Reshaping a minibinder against an OmpA-like domain protein

The target was an OmpA-like domain-containing protein from Hyphomicrobiales bacteria. The binding site centred on two target helices, one bearing Pro96, Phe99 and Arg100, the other Gln147, Thr151, Thr152 and Phe153, with Lys88 on a nearby loop. The starting design, a minibinder of 63 residues, also lay against the target's largely nonpolar N-terminal stretch. All structures and outcomes here were computed, and none was measured.

Target sequence: MNRTALALSAAILAASGALGHAQERLNDVTLINTLNVLDESTRIDVAALRKKAVDSVAANRGPDRSLREPLSMELDNLSQVTVEVQFKTGSAVIRPESFRAIGVIADSLRHPTLLQYTFLIVGHTDAVGDRKSNLALSEKRAAAVRQALVTTFGIEPGRIQSVGLGEEQLQVRTLGGSSTNRRVQVVNIGRFK

Starting design: MSEEYLDKVYKKAIKLMKEKDLAFANLTKEEFIEFGEKIMSSGPNSSVSRVFLDILKEALEEL

Predicted structure:
Amino acid sequence: MNRTALALSAAILAASGALGHAQERLNDVTLINTLNVLDESTRIDVAALRKKAVDSVAANRGPDRSLREPLSMELDNLSQVTVEVQFKTGSAVIRPESFRAIGVIADSLRHPTLLQYTFLIVGHTDAVGDRKSNLALSEKRAAAVRQALVTTFGIEPGRIQSVGLGEEQLQVRTLGGSSTNRRVQVVNIGRFK
Amino acid sequence: MSEEYLDKVYKKAIKLMKEKDLAFANLTKEEFIEFGEKIMSSGPNSSVSRVFLDILKEALEEL
């Protein structure tokens, strides 16, 4: 019997209730406080933001190696966190090592302090590759993270929206590959109505 | 535990994950085994561990 088979069997034993009384919840006080909104006057129109990204890509007339101005300064000023989510190359398939980070986000979103809020999942790429392809890829990736929060981790569907901005809202103004720009953000977009 | 048994567990678990529209449904067999090992070495103290272990339990009950 190999070691991996033994580990899987032990996981099953733990799931059968051996740890039921010692259940631990991950509470990230810093994450909860970071996502808490103090200013209710700022609003994001997700459809308008998506349209801005599409129009920004469409306005480009050929290869553009220069940095662009951000689509929305309001987006950068809202309460938010960056989640390092890894995907299989060229796809929206979330790599297994990223599910823990997404689960921690979900636990924070269930905290009473944040229950009243709606969140936006924003996908970004770096500046490498085709802008239109990067926009489409980031949209699919943001949707995949939203799906994980909703169906896998049980967050209410009405509390989570998603948008891909491709390379149209760079965090670091560089033309090359950048792990800082390849990011997924969770943004507090205000009270759930 | 035989490799045949592990294959049955994986196939049942993936079927359940697909039915529930879980993000875990995209795991290959190798990724599924590695993910299970990582959860056991880290302890079952998070939402990701709880969800995965619940699916494993259901899959085993249906074998």
């Amino acid at each position: 019997m190999n070691r991996t088979a033994l580990a899987l069997s032990a996981a099953i034993l733990a799931a059968s209730g051996a740890l039921g009384h010692a259940q631990e919840r991950l509470n990230d006080v810093t994450l909860i406080n970071t996502l808490n909104v103090l200013d209710e006057s700022t609003r994001i129109d997700v459809a308008a933001l998506r349209k801005k990204a599409v129009d920004s890509v469409a306005a480009n007339r050929g290869p553009d190696r220069s940095l662009r101005e951000p689509l929305s300064m309001e987006l950068d000023n809202l309460s938010q966190v960056t989640v390092e989510v890894q995907f299989k190359t060229g796809s929206a398939v979330i790599r297994p090592e990223s599910f823990r980070a997404i689960g921690v986000i979900a636990d924070s979103l269930r905290h009473p302090t944040l229950l009243q809020y709606t969140f936006l999942i924003v996908g970004h790429t770096d500046a490498v590759g085709d802008r239109k392809s990067n926009l489409a890829l980031s949209e699919k990736r943001a949707a995949a993270v939203r799906q994980a929060l909703v169906t896998t981790f049980g967050i209410e569907p009405g509390r989570i929206q998603s948008v891909g901005l491709g390379e149209e809202q760079l965090q670091v103004r560089t033309l090359g590959g950048s792990s800082t720009n390849r990011r997924v953000q969770v943004v507090n977009i205000g009270r759930f109505k | 535990m035989s490799e045949e048994y592990l294959d049955k567990v994986y196939k049942k678990a993936i079927k359940l994950m697909k039915e529930k529209d879980l993000a875990f449904a995209n795991l290959t067999k190798e990724e599924f085994i590695e993910f299970g090992e990582k959860i056991m070495s880290s302890g079952p103290n998070s939402s990701v561990s709880r969800v995965f272990l619940d699916i494993l339990k259901e899959a085993l009950e249906e074998l």

Each variant was built from, and compared with, the working design, meaning the best one found up to that point. All changes were in the binder.

Phe32Val/Ile33Trp/Lys57Ile greatly reduced predicted binding. Phe32 and Ile33, in the second helix, had rested on target Leu8 and Thr4, and Lys57, in the third, on target Ala15. The variant could not be placed reliably on the target. Shrinking one side chain while enlarging its neighbour may have spoiled the fit, but the changes could not be judged separately.

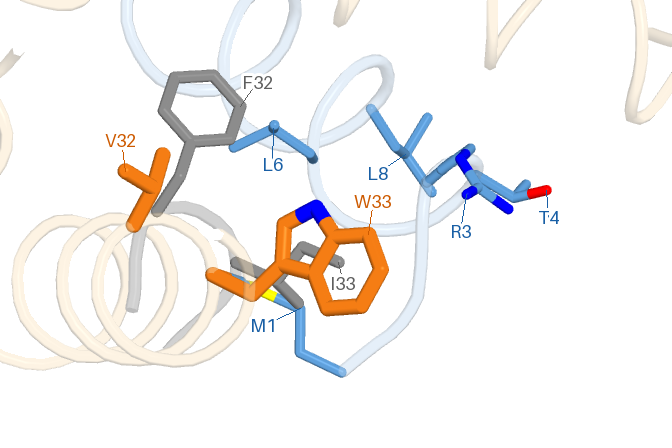
Ile33Trp and Phe32Val are shown near target Thr4 and Leu8, with old side chains in gray, new ones in orange and target residues in blue. These views use one predicted model apiece and draw its polar contacts as dashes; a bond that most other predictions lack is treated as absent in the text.

With Ser47Ala/Arg50Lys/Leu53Ile, all in the third helix, predicted binding was reduced. Ser47 had hydrogen-bonded to target Asp107 and Arg110 and leaned on Phe153, while Arg50 had grazed target Gln23 and Leu53 had met target Ala11. No trustworthy binding arrangement emerged. Alanine lacks serine's hydroxyl, which makes position 47 a plausible, unproven cause.

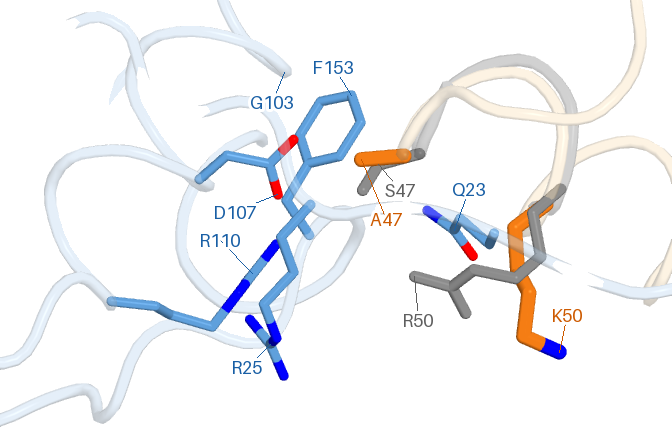
Ser47Ala and Arg50Lys appear with target Gln23, Asp107, Arg110 and Phe153.

Pro44Gly improved predicted binding and was carried forward. This loop proline had touched target Leu19, whereas glycine made no lasting contact, and binder Glu37 also lost its packing against target Ala7. The contacts therefore did not explain the gain. Glycine's flexibility may have let the loop before the third helix settle more easily.

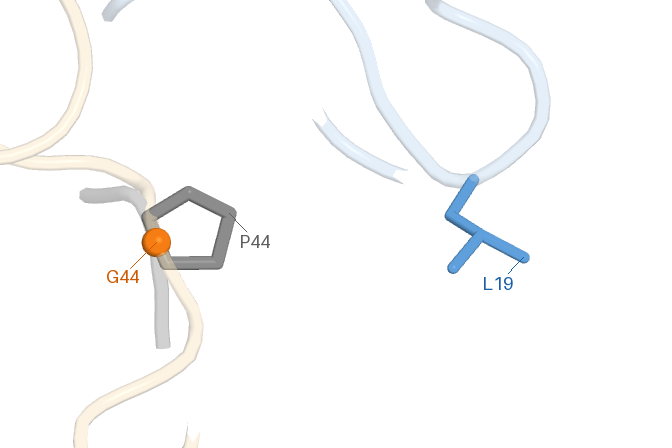
Pro44Gly is shown beside target Leu19.

Leu53Tyr reduced predicted binding. Leucine had only brushed target Ala14 in the working design, and tyrosine lay against target Ala11. A firmer contact thus brought no benefit, perhaps because a bulky ring with a polar tip suited this alanine-rich surface poorly.

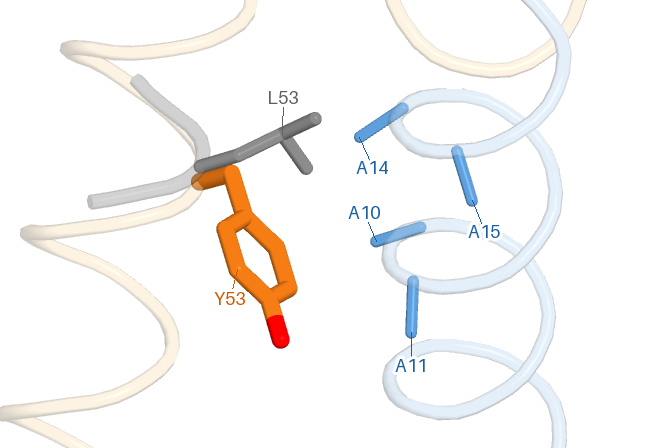
Leu53Tyr is shown by target Ala10, Ala11, Ala14 and Ala15.

For Leu6Met/Phe35Lys/Ser46Ala, predicted binding fell sharply. Leu6, in the first helix, had hardly reached target Met1, but Phe35, in the second, had covered target Pro96 and Phe99. The loop residue Ser46 had touched target Leu26 and hydrogen-bonded to Arg100. The variant's position was uncertain. Putting a charge against a nonpolar patch was the likeliest problem, though the missing hydroxyl could have contributed.

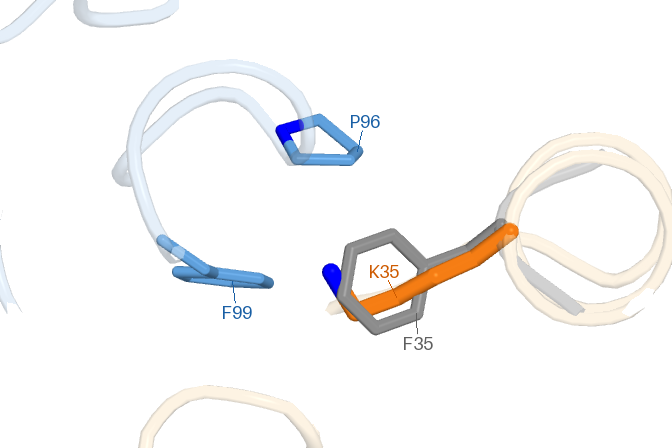
Phe35Lys is shown with target Pro96 and Phe99, the variant overlaid on the earlier design's pose.

Ser49Ala left predicted binding essentially unchanged and was not kept. This third-helix serine had just skimmed target Arg100, and alanine had no stable contact. Binder Ser46 also lost its hydrogen bond to Arg100, suggesting that neither interaction mattered much.

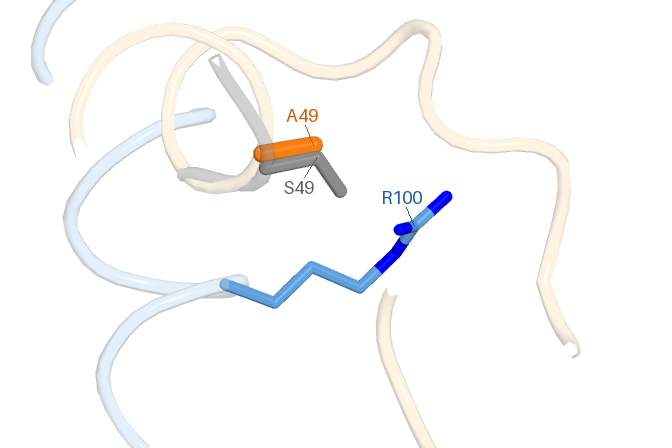
Ser49Ala is shown near target Arg100.

Phe24Met/Phe32Tyr/Glu37Asn greatly reduced predicted binding. Phe24, in the loop after the first helix, had sat against target Phe99 and Thr152. By now Phe32 had no consistent contact, and Glu37 scarcely reached target Arg3 and Thr4. The variant found no dependable placement. Suspicion fell on the loss of the rigid ring at position 24, since only that residue had been closely engaged.

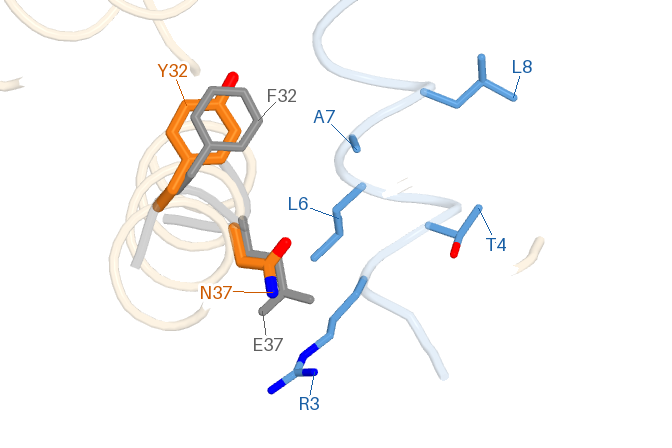
Glu37Asn and Phe32Tyr appear with target Arg3, Thr4, Leu6, Ala7 and Leu8.

Met1Phe, at the binder's N-terminus, reduced predicted binding. Methionine had grazed target Ala5, while phenylalanine spread across target Ser9, Ile12 and Leu13. Binder Val9, Glu37 and Val51 gained packing too, on target Ile12, Ala7 and Phe153 respectively. These contacts did not explain the decline, and they showed that a fuller interface need not be predicted to bind better.

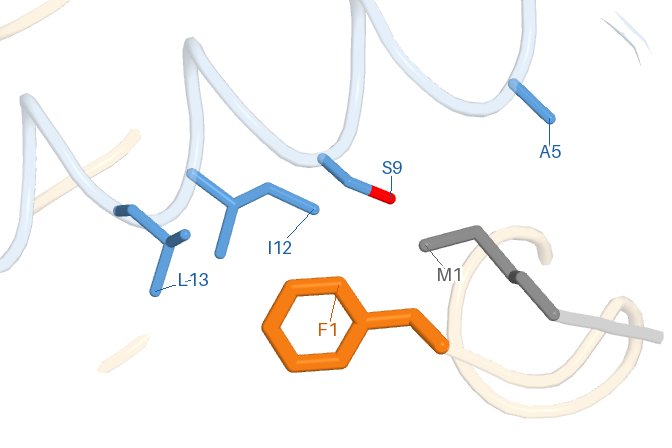
Met1Phe is shown with target Ala5, Ser9, Ile12 and Leu13.

Predicted binding dropped steeply with Met1Gln/Glu31Ile/Met40Leu. Met1 had been marginal, and Met40, in the second helix, had touched target Ala10. Glu31, in the same helix, had formed a salt bridge with target Lys88 and rested on Pro96. No reliable complex resulted. Isoleucine cannot pair with lysine's positive charge, a reasonable explanation that this combination did not isolate.

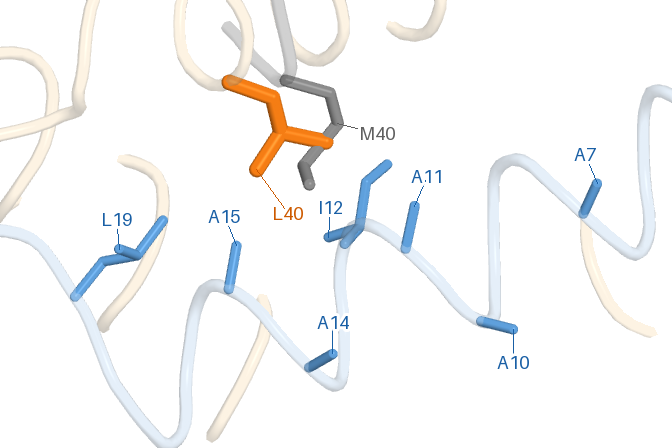
Met40Leu is shown near target Ala7, Ala10, Ala11 and Ala14.

Ala23Ile/Val48Leu/Val51Ser improved predicted binding, and all three changes entered the working design. The loop residue Ala23 had touched target Phe99 and made a backbone hydrogen bond to Thr152. Isoleucine kept both and added packing against target Ile94, Ala148 and Thr152, apparently filling a mostly nonpolar pocket. In the third helix, Leu48 retained valine's contacts with target Phe99, Arg100 and Phe153. Val51 had only brushed target Thr152, whereas serine hydrogen-bonded to its backbone.

Meanwhile, binder Phe35 lost its contact with target Pro96, and binder Ser46 its hydrogen bond to target Arg100. The fuller pocket and new polar link may have outweighed those losses, but the credit could not be divided.

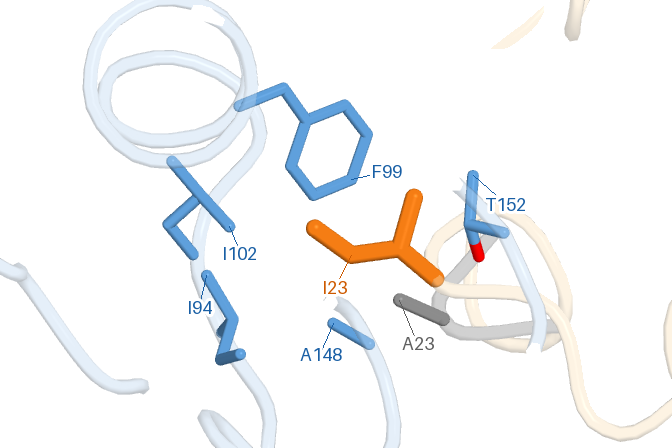
Ala23Ile is shown among target Ile94, Phe99, Ile102, Ala148 and Thr152.

With Ile23Val, predicted binding was about the same, and isoleucine stayed. Valine reached the same target residues and preserved the backbone hydrogen bond. The pocket seemed to accept either branched side chain, despite valine being a carbon shorter.

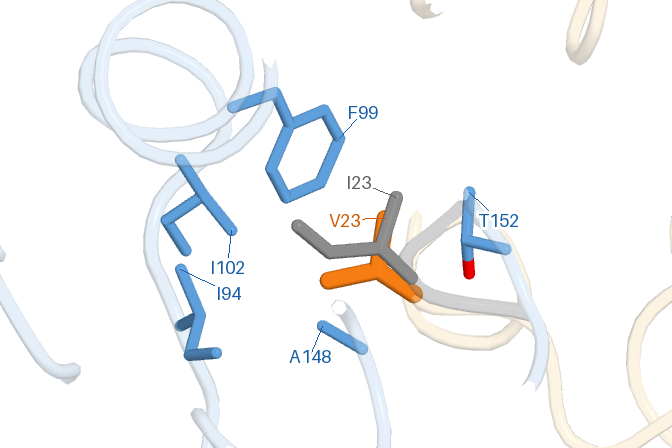
Ile23Val is shown with target Ile94, Phe99, Ile102, Ala148 and Thr152.

Phe24Lys greatly reduced predicted binding. The ring had lain against target Phe99 and Thr152, and with lysine the binder no longer docked convincingly. This single change showed that position 24 mattered in its own right, probably because a flexible, charged side chain is a poor substitute for nonpolar packing against Phe99.

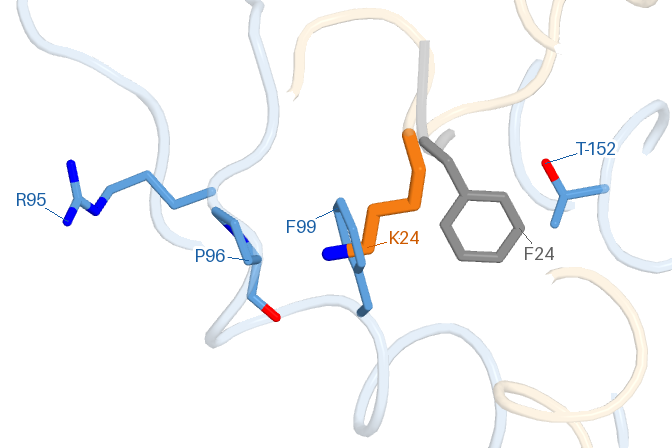
Phe24Lys appears with target Arg95, Pro96, Phe99 and Thr152, the variant overlaid on the earlier design's pose.

Leu6Arg/Asp21Asn/Leu53Ile improved predicted binding and became the working design. Leu6 had touched target Leu8, and Leu53 had skimmed target Ala11, Ala14 and Ala15, but neither replacement held a contact. In the loop, Asn21 kept aspartate's packing against target Gln147 and its backbone hydrogen bond to Thr151, while losing the hydrogen bond to Gln147.

The binder also shifted. Its Ile23 reached target Ile102 and its Ser47 gained a hydrogen bond to target Arg110, while its Met40 and Leu60 left target Ala10 and Ile12. Loosening the hold on the N-terminal stretch may have allowed better seating at the central site. No single change could be credited, and Leu53Ile had earlier belonged to a variant with reduced predicted binding.

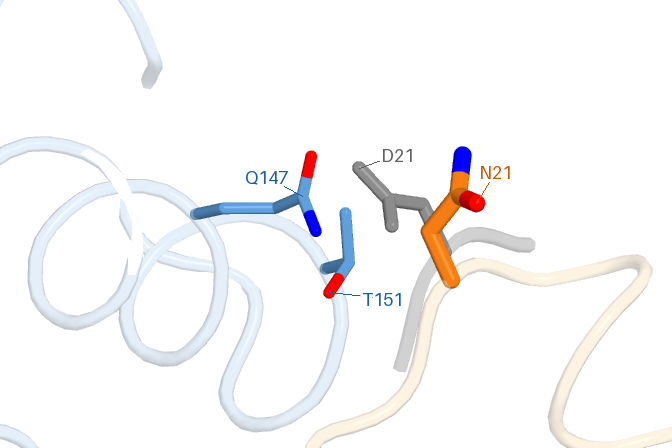
Asp21Asn is shown beside target Gln147 and Thr151.

For Phe24Leu/Gly44Pro/Ile53Leu, predicted binding was greatly reduced. Neither Gly44 nor Ile53 had been in steady contact, while Phe24 had still met target Phe99 and Thr152. The variant's placement was unreliable. Leucine may have been an inadequate stand-in for the aromatic ring, but the other changes undid parts of earlier gains and could share the blame.

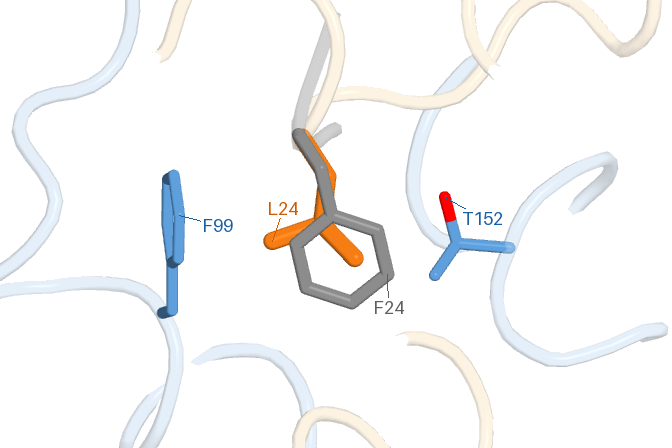
Phe24Leu appears with target Phe99 and Thr152, the variant overlaid on the earlier design's pose.

Leu22Ile/Ile23Ala/Ile53Leu lowered predicted binding by a large margin. In the loop, Ile22 touched target Thr151 and Thr152 as leucine had. Ala23 kept target Phe99, Ala148 and the backbone hydrogen bond, but lost packing against Ile94, Ile102 and Thr152. The binder moved, with Leu53 meeting target Ala11 and Ala14, and binder Met1 and Arg6 also engaging the N-terminal stretch. Those additions apparently could not compensate for an underfilled pocket, although position 23 was not tested alone here.

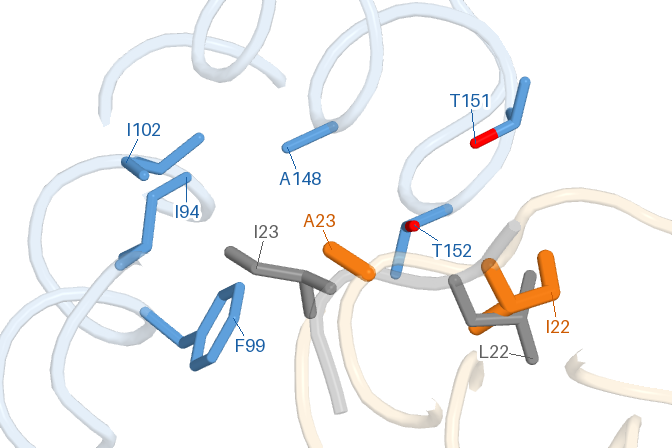
Ile23Ala and Leu22Ile are shown with target Ile94, Phe99, Ile102, Ala148, Thr151 and Thr152.

Arg6Met/Glu31Asp/Leu60Tyr greatly reduced predicted binding. Position 6 had no lasting contact before or after. Asp31 lost glutamate's salt bridge to target Lys88 and its packing on Pro96, and Tyr60, in the third helix, lost leucine's contact with target Ser9. As the binder shifted, Ile23 left target Ile102 and Ser47 lost its hydrogen bond to target Arg110. Aspartate kept the charge but may have been too short to reach Lys88, though the accompanying changes left this unproven.

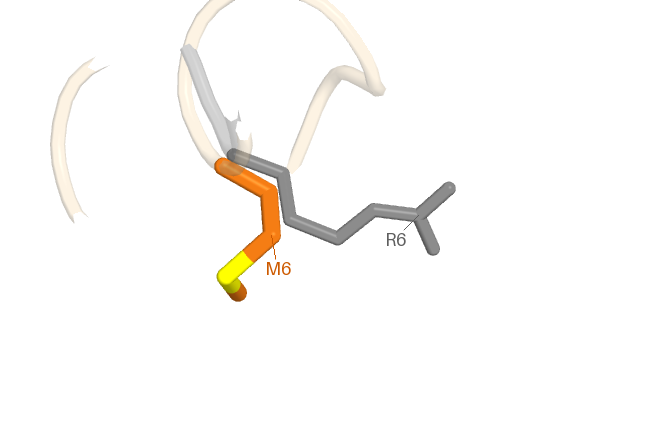
Arg6Met is shown with the old binder overlaid on the new pose and no target residue near enough to draw.

The best design overall carried Leu6Arg/Asp21Asn/Ala23Ile/Pro44Gly/Val48Leu/Val51Ser/Leu53Ile. Its predicted binding was greatly improved over the start, and its interface was modelled with confidence.

Final design: MSEEYRDKVYKKAIKLMKEKNLIFANLTKEEFIEFGEKIMSSGGNSSLSRSFIDILKEALEEL

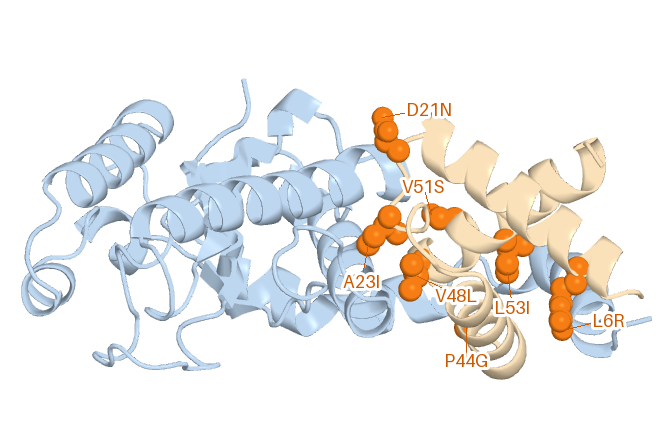
The whole final complex is shown with the target in pale blue, the binder in pale orange and side chains that differ from the start as orange spheres.

The predictions favored a nonpolar cluster around target Phe99, supplied by binder positions 23, 24, 27, 35 and 48. Position 23 suited isoleucine or valine, and position 24 did best with phenylalanine. Around this cluster, they favored Glu31 reaching target Lys88, Ser47 bonding to target Asp107 and Arg110, Ser51 bonding to the backbone of target Thr152, and the backbone of binder residues 21 and 23 bonding to target Thr151 and Thr152. Glycine was preferred to proline at binder position 44.

They disfavored lysine at position 24 and, with less certainty because other changes came along, lysine at 35, alanine at 23 or 47, and isoleucine or aspartate at 31. Adding aromatic bulk at binder position 1 or 53, against the target's N-terminal stretch, was also best avoided, since it brought more contact but weaker predicted binding.